Interviewer: The target is a polymerase beta nucleotidyltransferase domain-containing protein from Bacteroidota: MKELRLDIKPRAHITRYVFGSAVYSDTPSDIDVAIIYDRQYVSVEDAIAYRRALVNEMRVLNSMMIDAILLSMEEEMEMAFLENAKYLAF

The starting binder is a nanobody, numbered sequentially along its chain: QVQLQESGGGLVQPGGSLRLSCAASGSISKHNVMGWYRQTPGNQRELVATINVYGSEVYADSLKGRFTISRENAENTVYLQMNSLKPEDTAIYYCKYKDLLRPPDGDKYWGQGTQVTVSS

Predicted starting complex, target first:
Amino acid sequence: MKELRLDIKPRAHITRYVFGSAVYSDTPSDIDVAIIYDRQYVSVEDAIAYRRALVNEMRVLNSMMIDAILLSMEEEMEMAFLENAKYLAF
Amino acid sequence: QVQLQESGGGLVQPGGSLRLSCAASGSISKHNVMGWYRQTPGNQRELVATINVYGSEVYADSLKGRFTISRENAENTVYLQMNSLKPEDTAIYYCKYKDLLRPPDGDKYWGQGTQVTVSS
């Protein structure tokens, strides 16, 4: 499992997960992140800004490519993106 | 830009089967979701099924067991196998592609729709 470095703290109504090869490899070629937000409390604009800041910081601190998906809670219900994926909250 | 090519609709008797296909081409992202929605006149589009690049599937509860979504990643093509069709399944079926790496206001693409008609 890849250990991830970041300083950005968790935010109320936003949940973030690592998935893909970083979950089961110590040497992944990139880091896949899923960001799920509750649009009742977090605007789309704020969620986009949060994703941008997270990606920028993680890229620098880990020296790796970061691919971040962004889904509202309602969109995740329609897509079940994490339901069958191996993922870890961080 | 992503283009979607749908096929497989048509007229079928109750109890019959149809298989829809949707091929995506263009700038295909590493992380995407494809799926099917359907619409009857005067109603909003409703979820039928979705499938992501890792094979995770979602179905509308009422369709579970009769419809099966599948995906061939090498060709960016999704299929919807529809079995035991009923007259209430009559609708226009739309393929949807969502690029999970783009901002929300430019990340969705829809097909032109294909008519499925189940004769009563």
């Amino acid at each position: 499992m890849k250990e991830l470095r970041l300083d950005i703290k968790p935010r109320a109504h936003i949940t973030r997960y690592v998935f893909g090869s970083a979950v089961y490899s110590d040497t992944p070629s990139d880091i896949d992140v899923a960001i799920i937000y509750d649009r009742q409390y977090v605007s789309v604009e704020d969620a986009i800004a949060y994703r941008r800041a997270l990606v920028n910081e993680m890229r620098v601190l880990n020296s790796m490519m970061i691919d971040a998906i962004l889904l509202s809670m309602e969109e995740e219900m329609e897509m079940a993106f994490l339901e069958n994926a191996k993922y870890l909250a961080f | 830009q992503v283009q979607l090519q749908e096929s497989g609709g048509g007229l079928v008797q109750p109890g019959g089967s149809l298989r829809l296909s949707c091929a995506a081409s263009g700038s295909i992202s590493k992380h995407n979701v494809m799926g099917w929605y359907r619409q009857t006149p005067g109603n909003q589009r409703e979820l039928v099924a979705t499938i992501n690049v890792y094979g995770s599937e979602v179905y509308a509860d009422s369709l579970k067991g009769r419809f099966t979504i599948s995906r061939e990643n090498a060709e960016n093509t999704v299929y919807l196998q529809m079995n035991s069709l009923k007259p209430e399944d009559t609708a226009i079926y739309y393929c949807k592609y969502k690029d999970l790496l783009r901002p929300p206001d430019g990340d969705k693409y829809w097909g032109q729709g294909t008519q499925v008609t189940v004769s009563s």

How does it sit?

Designer: Structures and binding effects here are all computed, not measured. In CDR1, binder Lys30 forms salt bridges with target Asp30, Asp32 and Asp67. CDR2 lies against target Phe19 and the stretch from Glu78 to Asn84. In CDR3, binder Leu100 rests on target Ile69, Leu71 and Phe81.

Interviewer: Take the binder changes valine 33 to leucine and asparagine 52 to glutamate. Keep or toss?

Designer: Toss; predicted binding worsens. Binder Val33 touches target Met79 and binder Asn52 touches target Phe81, but the variant finds no reliable placement. Extra bulk or charge may suit this greasy patch poorly.

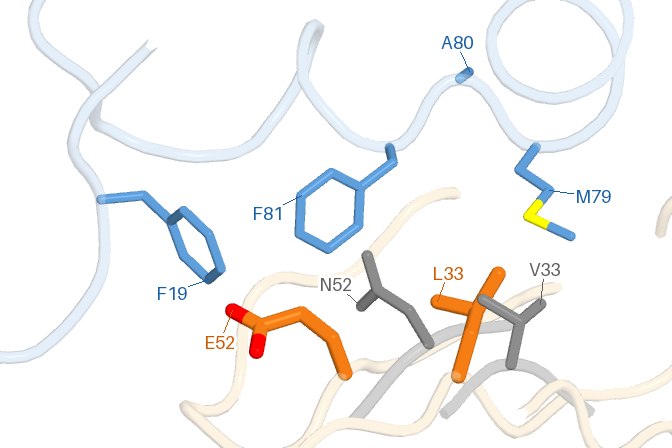
Valine 33 to leucine and asparagine 52 to glutamate near target Met79 and Phe81, with old side chains gray, new ones orange and target residues blue. Only one of the repeated predictions is pictured each time, with dashes for its possible hydrogen bonds; the description keeps to bonds found in a majority of the models.

Interviewer: Any penalty from tyrosine 54 to phenylalanine?

Designer: None; it's a predicted bonus. This CDR2 ring stays against target Phe19 and Phe81 and adds Ala85. Shedding the hydroxyl probably suits those nonpolar neighbors. This becomes the parent, the best so far.

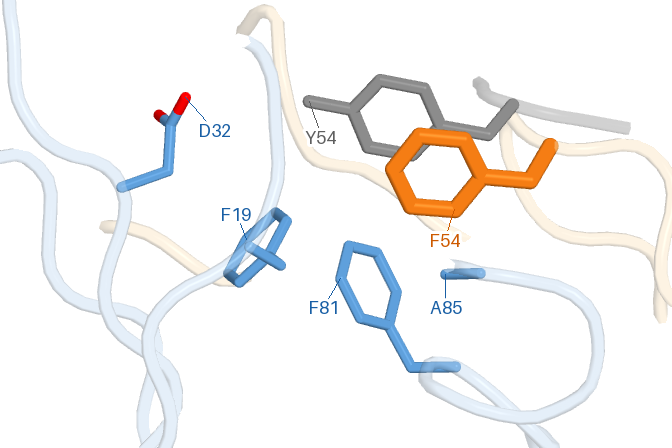
Tyrosine 54 to phenylalanine, with target Phe19, Phe81 and Ala85.

Interviewer: Is valine 33 to leucine alone tighter or looser than the parent?

Designer: Looser, by prediction, with an uncertain pose. The space against target Met79 may be too small for leucine.

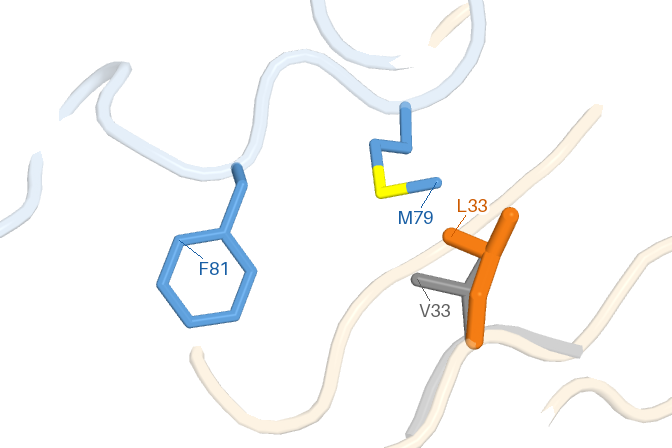
Valine 33 to leucine, with target Met79 and Phe81.

Interviewer: Good or bad: lysine 30 to threonine, histidine 31 to glutamine, threonine 50 to serine and serine 56 to glycine?

Designer: Very bad, as modelled, and no dependable pose emerges. Threonine cannot make binder Lys30's salt bridges. The other replaced residues hydrogen-bond to target Asp32, Glu78 and Asn84 respectively, so blame is hard to assign.

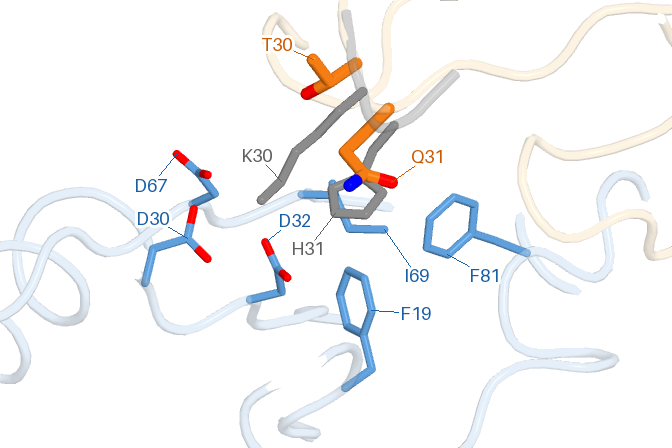
Lysine 30 to threonine and histidine 31 to glutamine, with target Asp30, Asp32 and Asp67.

Interviewer: Threonine 50 to isoleucine with leucine 100 to valine: keep or toss?

Designer: Toss; computed binding falls sharply and the placement is unresolved. Isoleucine lacks the hydroxyl for target Glu78's backbone, and valine may fall short of target Ile69, Leu71 and Phe81.

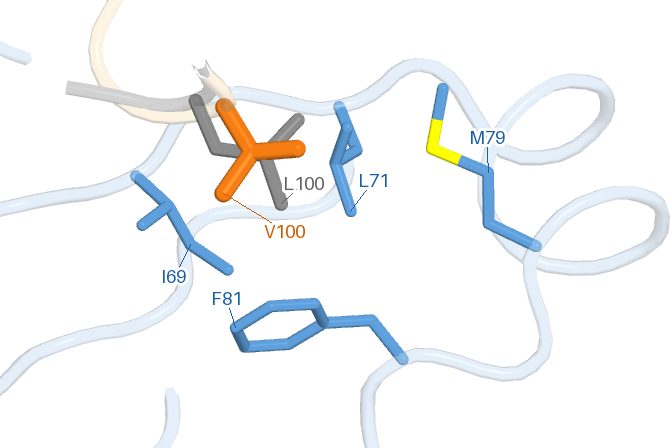
Leucine 100 to valine, with target Ile69, Leu71 and Phe81.

Interviewer: Any penalty from lysine 30 to tyrosine with leucine 101 to arginine?

Designer: Yes, a large predicted one, with no settled pose. Tyrosine removes the charge facing the target's aspartates. Binder Leu101 lies along target Asp67, Ala68 and Ile69, near Arg51, which might repel another arginine.

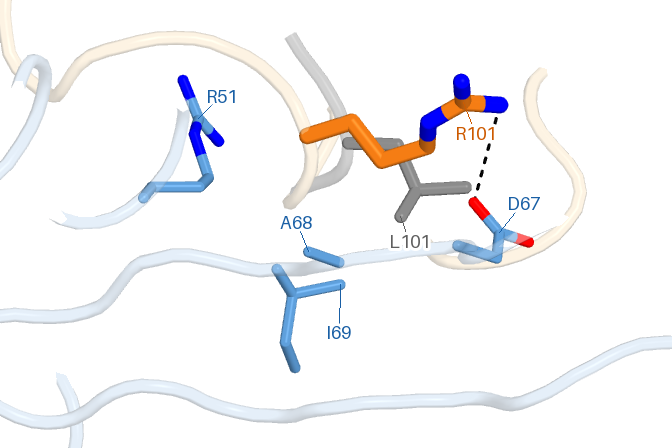
Leucine 101 to arginine, with target Arg51, Asp67, Ala68 and Ile69.

Interviewer: Tighter or looser with phenylalanine 54 to tyrosine, valine 58 to isoleucine, leucine 100 to valine and leucine 101 to isoleucine?

Designer: Much looser, the prediction says, and without a trustworthy pose. The less favored tyrosine returns, and the other swaps reshape side chains lying against the target. Similar greasiness may not make up for altered shape.

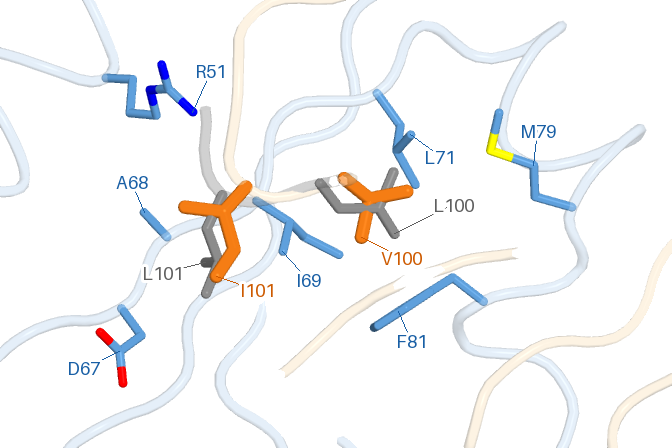
Leucine 100 to valine and leucine 101 to isoleucine, with target Ala68, Ile69, Leu71 and Phe81.

Interviewer: Good or bad: threonine 50 to serine with proline 103 to glycine?

Designer: Bad, as computed. Serine loses the hydrogen bond to target Glu78's backbone. Binder Pro103 rests on target Arg51 and Leu70, whereas glycine only grazes Arg51 and may loosen CDR3. The parent stays.

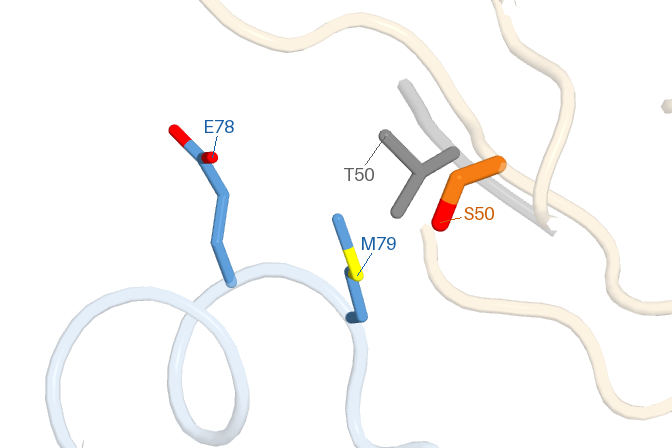
Threonine 50 to serine, with target Glu78 and Met79.

Interviewer: Lysine 30 to tyrosine alone: keep or toss?

Designer: Toss; predicted binding weakens and the pose becomes doubtful. A neutral ring cannot form salt bridges with target Asp30, Asp32 and Asp67, so the charge probably matters.

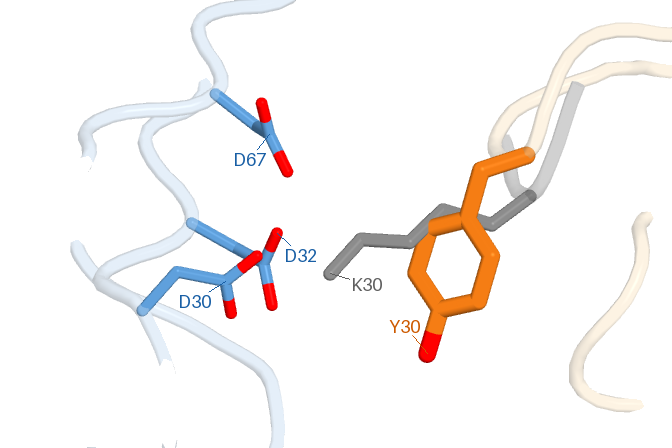
Lysine 30 to tyrosine, with target Asp30, Asp32 and Asp67.

Interviewer: Any penalty from valine 33 to leucine with leucine 100 to arginine?

Designer: Yes, a heavy one in the modelling, with no clear placement. Leucine at 33 is already unfavorable, and arginine would bring charge among target Ile69, Leu71 and Phe81.

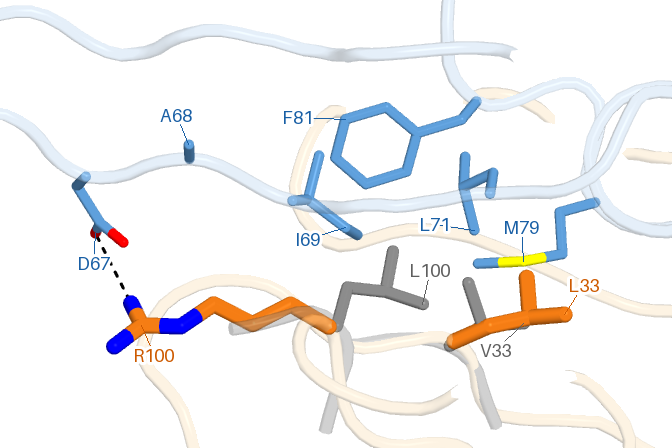
Valine 33 to leucine and leucine 100 to arginine, with target Ile69, Met79 and Phe81.

Interviewer: Tighter or looser with asparagine 32 to serine, lysine 98 to asparagine, leucine 100 to tyrosine and proline 104 to isoleucine?

Designer: Far looser, by prediction, and the pose is unreliable. Binder Asn32 has no steady contact, but the other changes replace residues touching target Glu75, Met79, Ile69 and Ile48. Tyrosine may be too bulky at 100, though nothing isolates it.

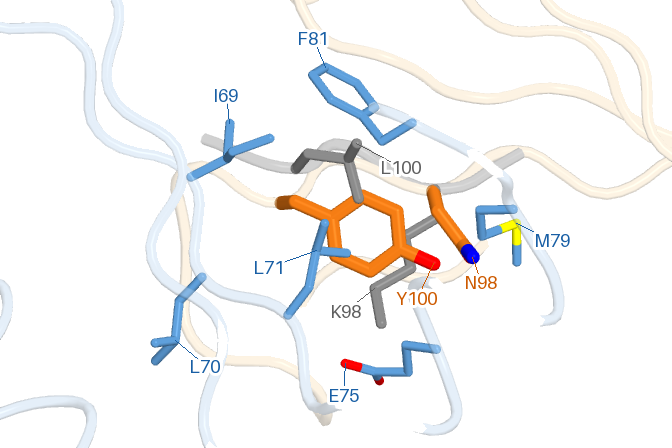
Lysine 98 to asparagine and leucine 100 to tyrosine, with target Ile69, Glu75 and Met79.

Interviewer: Good or bad: asparagine 52 to serine with valine 58 to threonine?

Designer: Good, as predicted, and this is the new parent. Serine gives up hydrogen bonds to the backbone of target Ala80 and Phe81 but still touches Phe81. Threonine keeps valine's shape and contacts while hydrogen-bonding to target Glu78's backbone, as binder Thr50 lets go of it. Either change could be responsible.

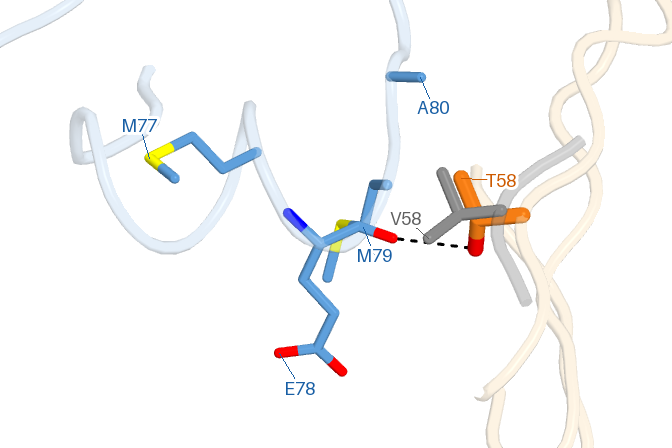
Valine 58 to threonine, with target Glu78, Met79 and Ala80.

Interviewer: Serine 56 to glycine with lysine 98 to leucine: keep or toss?

Designer: Keep as the parent; modelled binding improves. Glycine loses a hydrogen bond to target Ala80's backbone. Leucine stays on target Met79 but drops the salt bridge to Glu75. Binder Arg102 takes that over and also bonds to target Leu70's backbone, which may offset the losses.

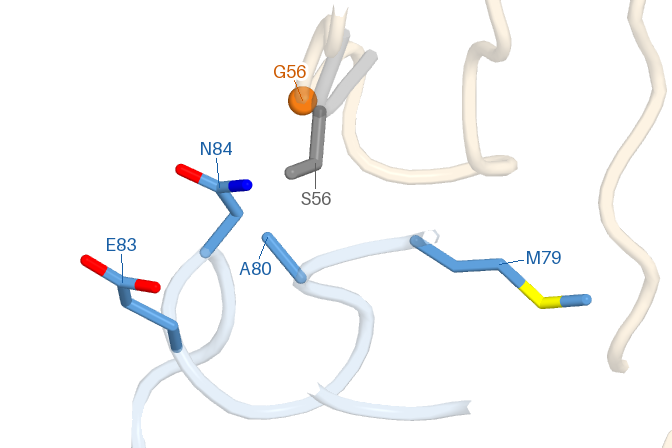
Serine 56 to glycine, with target Ala80 and Asn84.

Interviewer: Any penalty from phenylalanine 54 to valine with leucine 98 to isoleucine?

Designer: Yes, a predicted penalty. Isoleucine still meets target Met79, but valine loses hold of target Phe19, Phe81 and Ala85. The missing ring is the likelier cause.

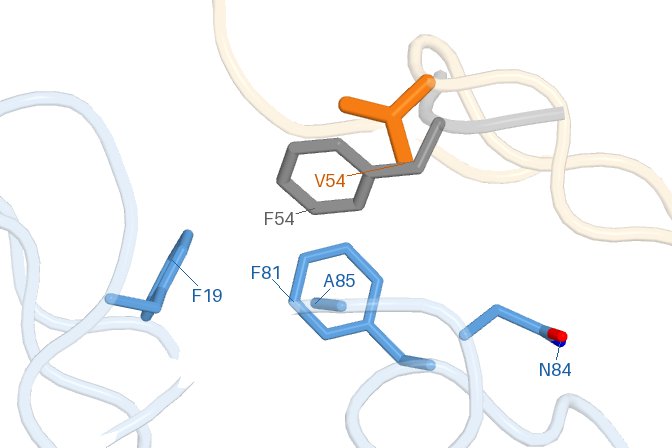
Phenylalanine 54 to valine, with target Phe19, Phe81 and Ala85.

Interviewer: Is proline 103 to leucine tighter or looser?

Designer: Looser, as computed. The proline has no steady contact in this parent. Leucine's backbone bonds to target Arg51, but binder Leu101 loses its own bond there, and binder Leu100 leaves target Leu70 and Leu71. Removing the rigid proline seems to shift the loop.

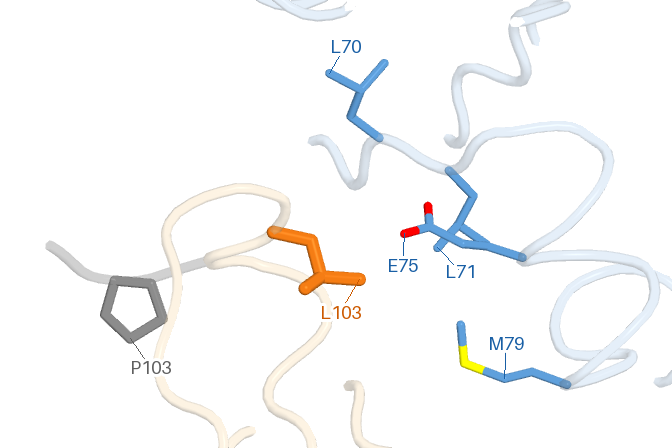
Proline 103 to leucine, with the old binder laid onto the new pose beside target Leu70 and Leu71.

Interviewer: Good or bad: glycine 106 to glutamate?

Designer: Bad, by prediction. Neither residue steadily touches the target, yet CDR3 loses hydrogen bonds to target Arg51 and Leu70. Glycine's flexibility may help this loop settle.

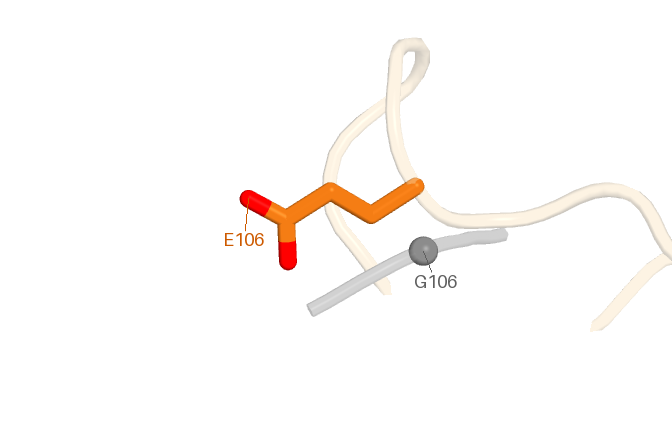
Glycine 106 to glutamate, with no target residue close enough to draw.

Interviewer: Leucine 98 to valine, arginine 102 to tyrosine, proline 103 to leucine and aspartate 105 to glycine: keep or toss?

Designer: Keep; predicted binding improves. Valine holds target Met79. Tyrosine gives up arginine's links to target Glu75 and Leu70, while its backbone bonds to Arg51. Glycine, replacing a residue with no steady contact, pairs backbone to backbone with target Leu70. Leucine at 103, unfavorable alone, has no stable contact. The loop appears to rearrange, and no single change earns the credit.

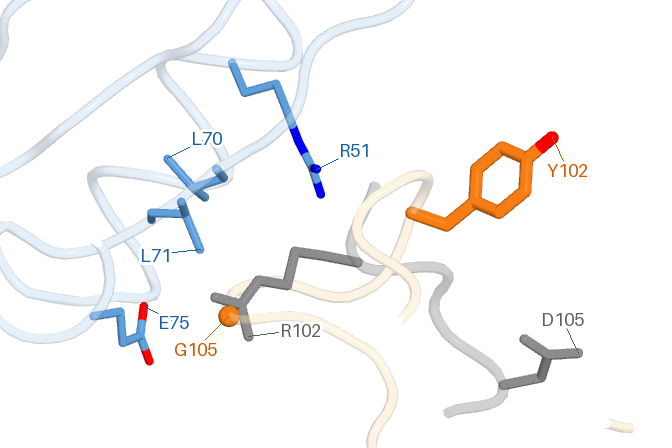
Arginine 102 to tyrosine and aspartate 105 to glycine, with target Arg51, Leu70 and Glu75.

Interviewer: Which design comes out best?

Designer: That variant, with a confidently modelled interface and far better predicted binding than the start: QVQLQESGGGLVQPGGSLRLSCAASGSISKHNVMGWYRQTPGNQRELVATISVFGGETYADSLKGRFTISRENAENTVYLQMNSLKPEDTAIYYCKYVDLLYLPGGDKYWGQGTQVTVSS

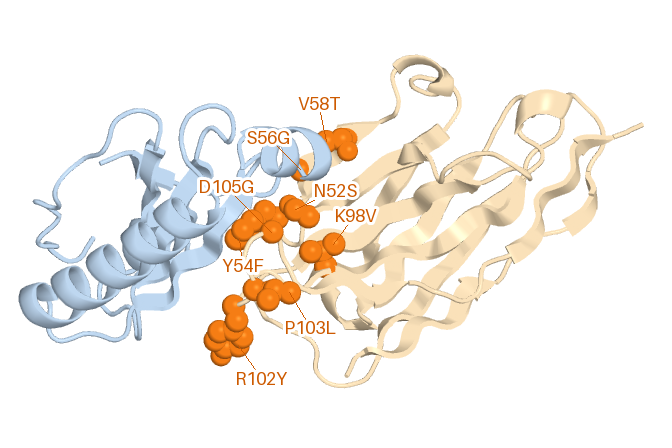
The final complex, with the target pale blue, the binder pale orange and side chains differing from the start as orange spheres.

Interviewer: What does this target want?

Designer: The predictions favor lysine at binder position 30 for the target's aspartate cluster, with His31 bonding to target Asp32. Against the nonpolar patch of target Phe19, Ile69, Met79 and Phe81, they favor phenylalanine at 54, compact valine at 33 and leucine at 100, although 100 never changes alone. Binder Tyr37, Thr50 and Thr58 supply hydroxyls for target Glu78. A nonpolar residue at 98 suffices for target Met79, and CDR3 backbone engages target Arg51 and Leu70.

They disfavor removing the charge at 30, enlarging 33, shrinking the ring at 54 and putting glutamate at 106. CDR3 changes need judging in context, since leucine at 103 loses alone yet belongs to the best design.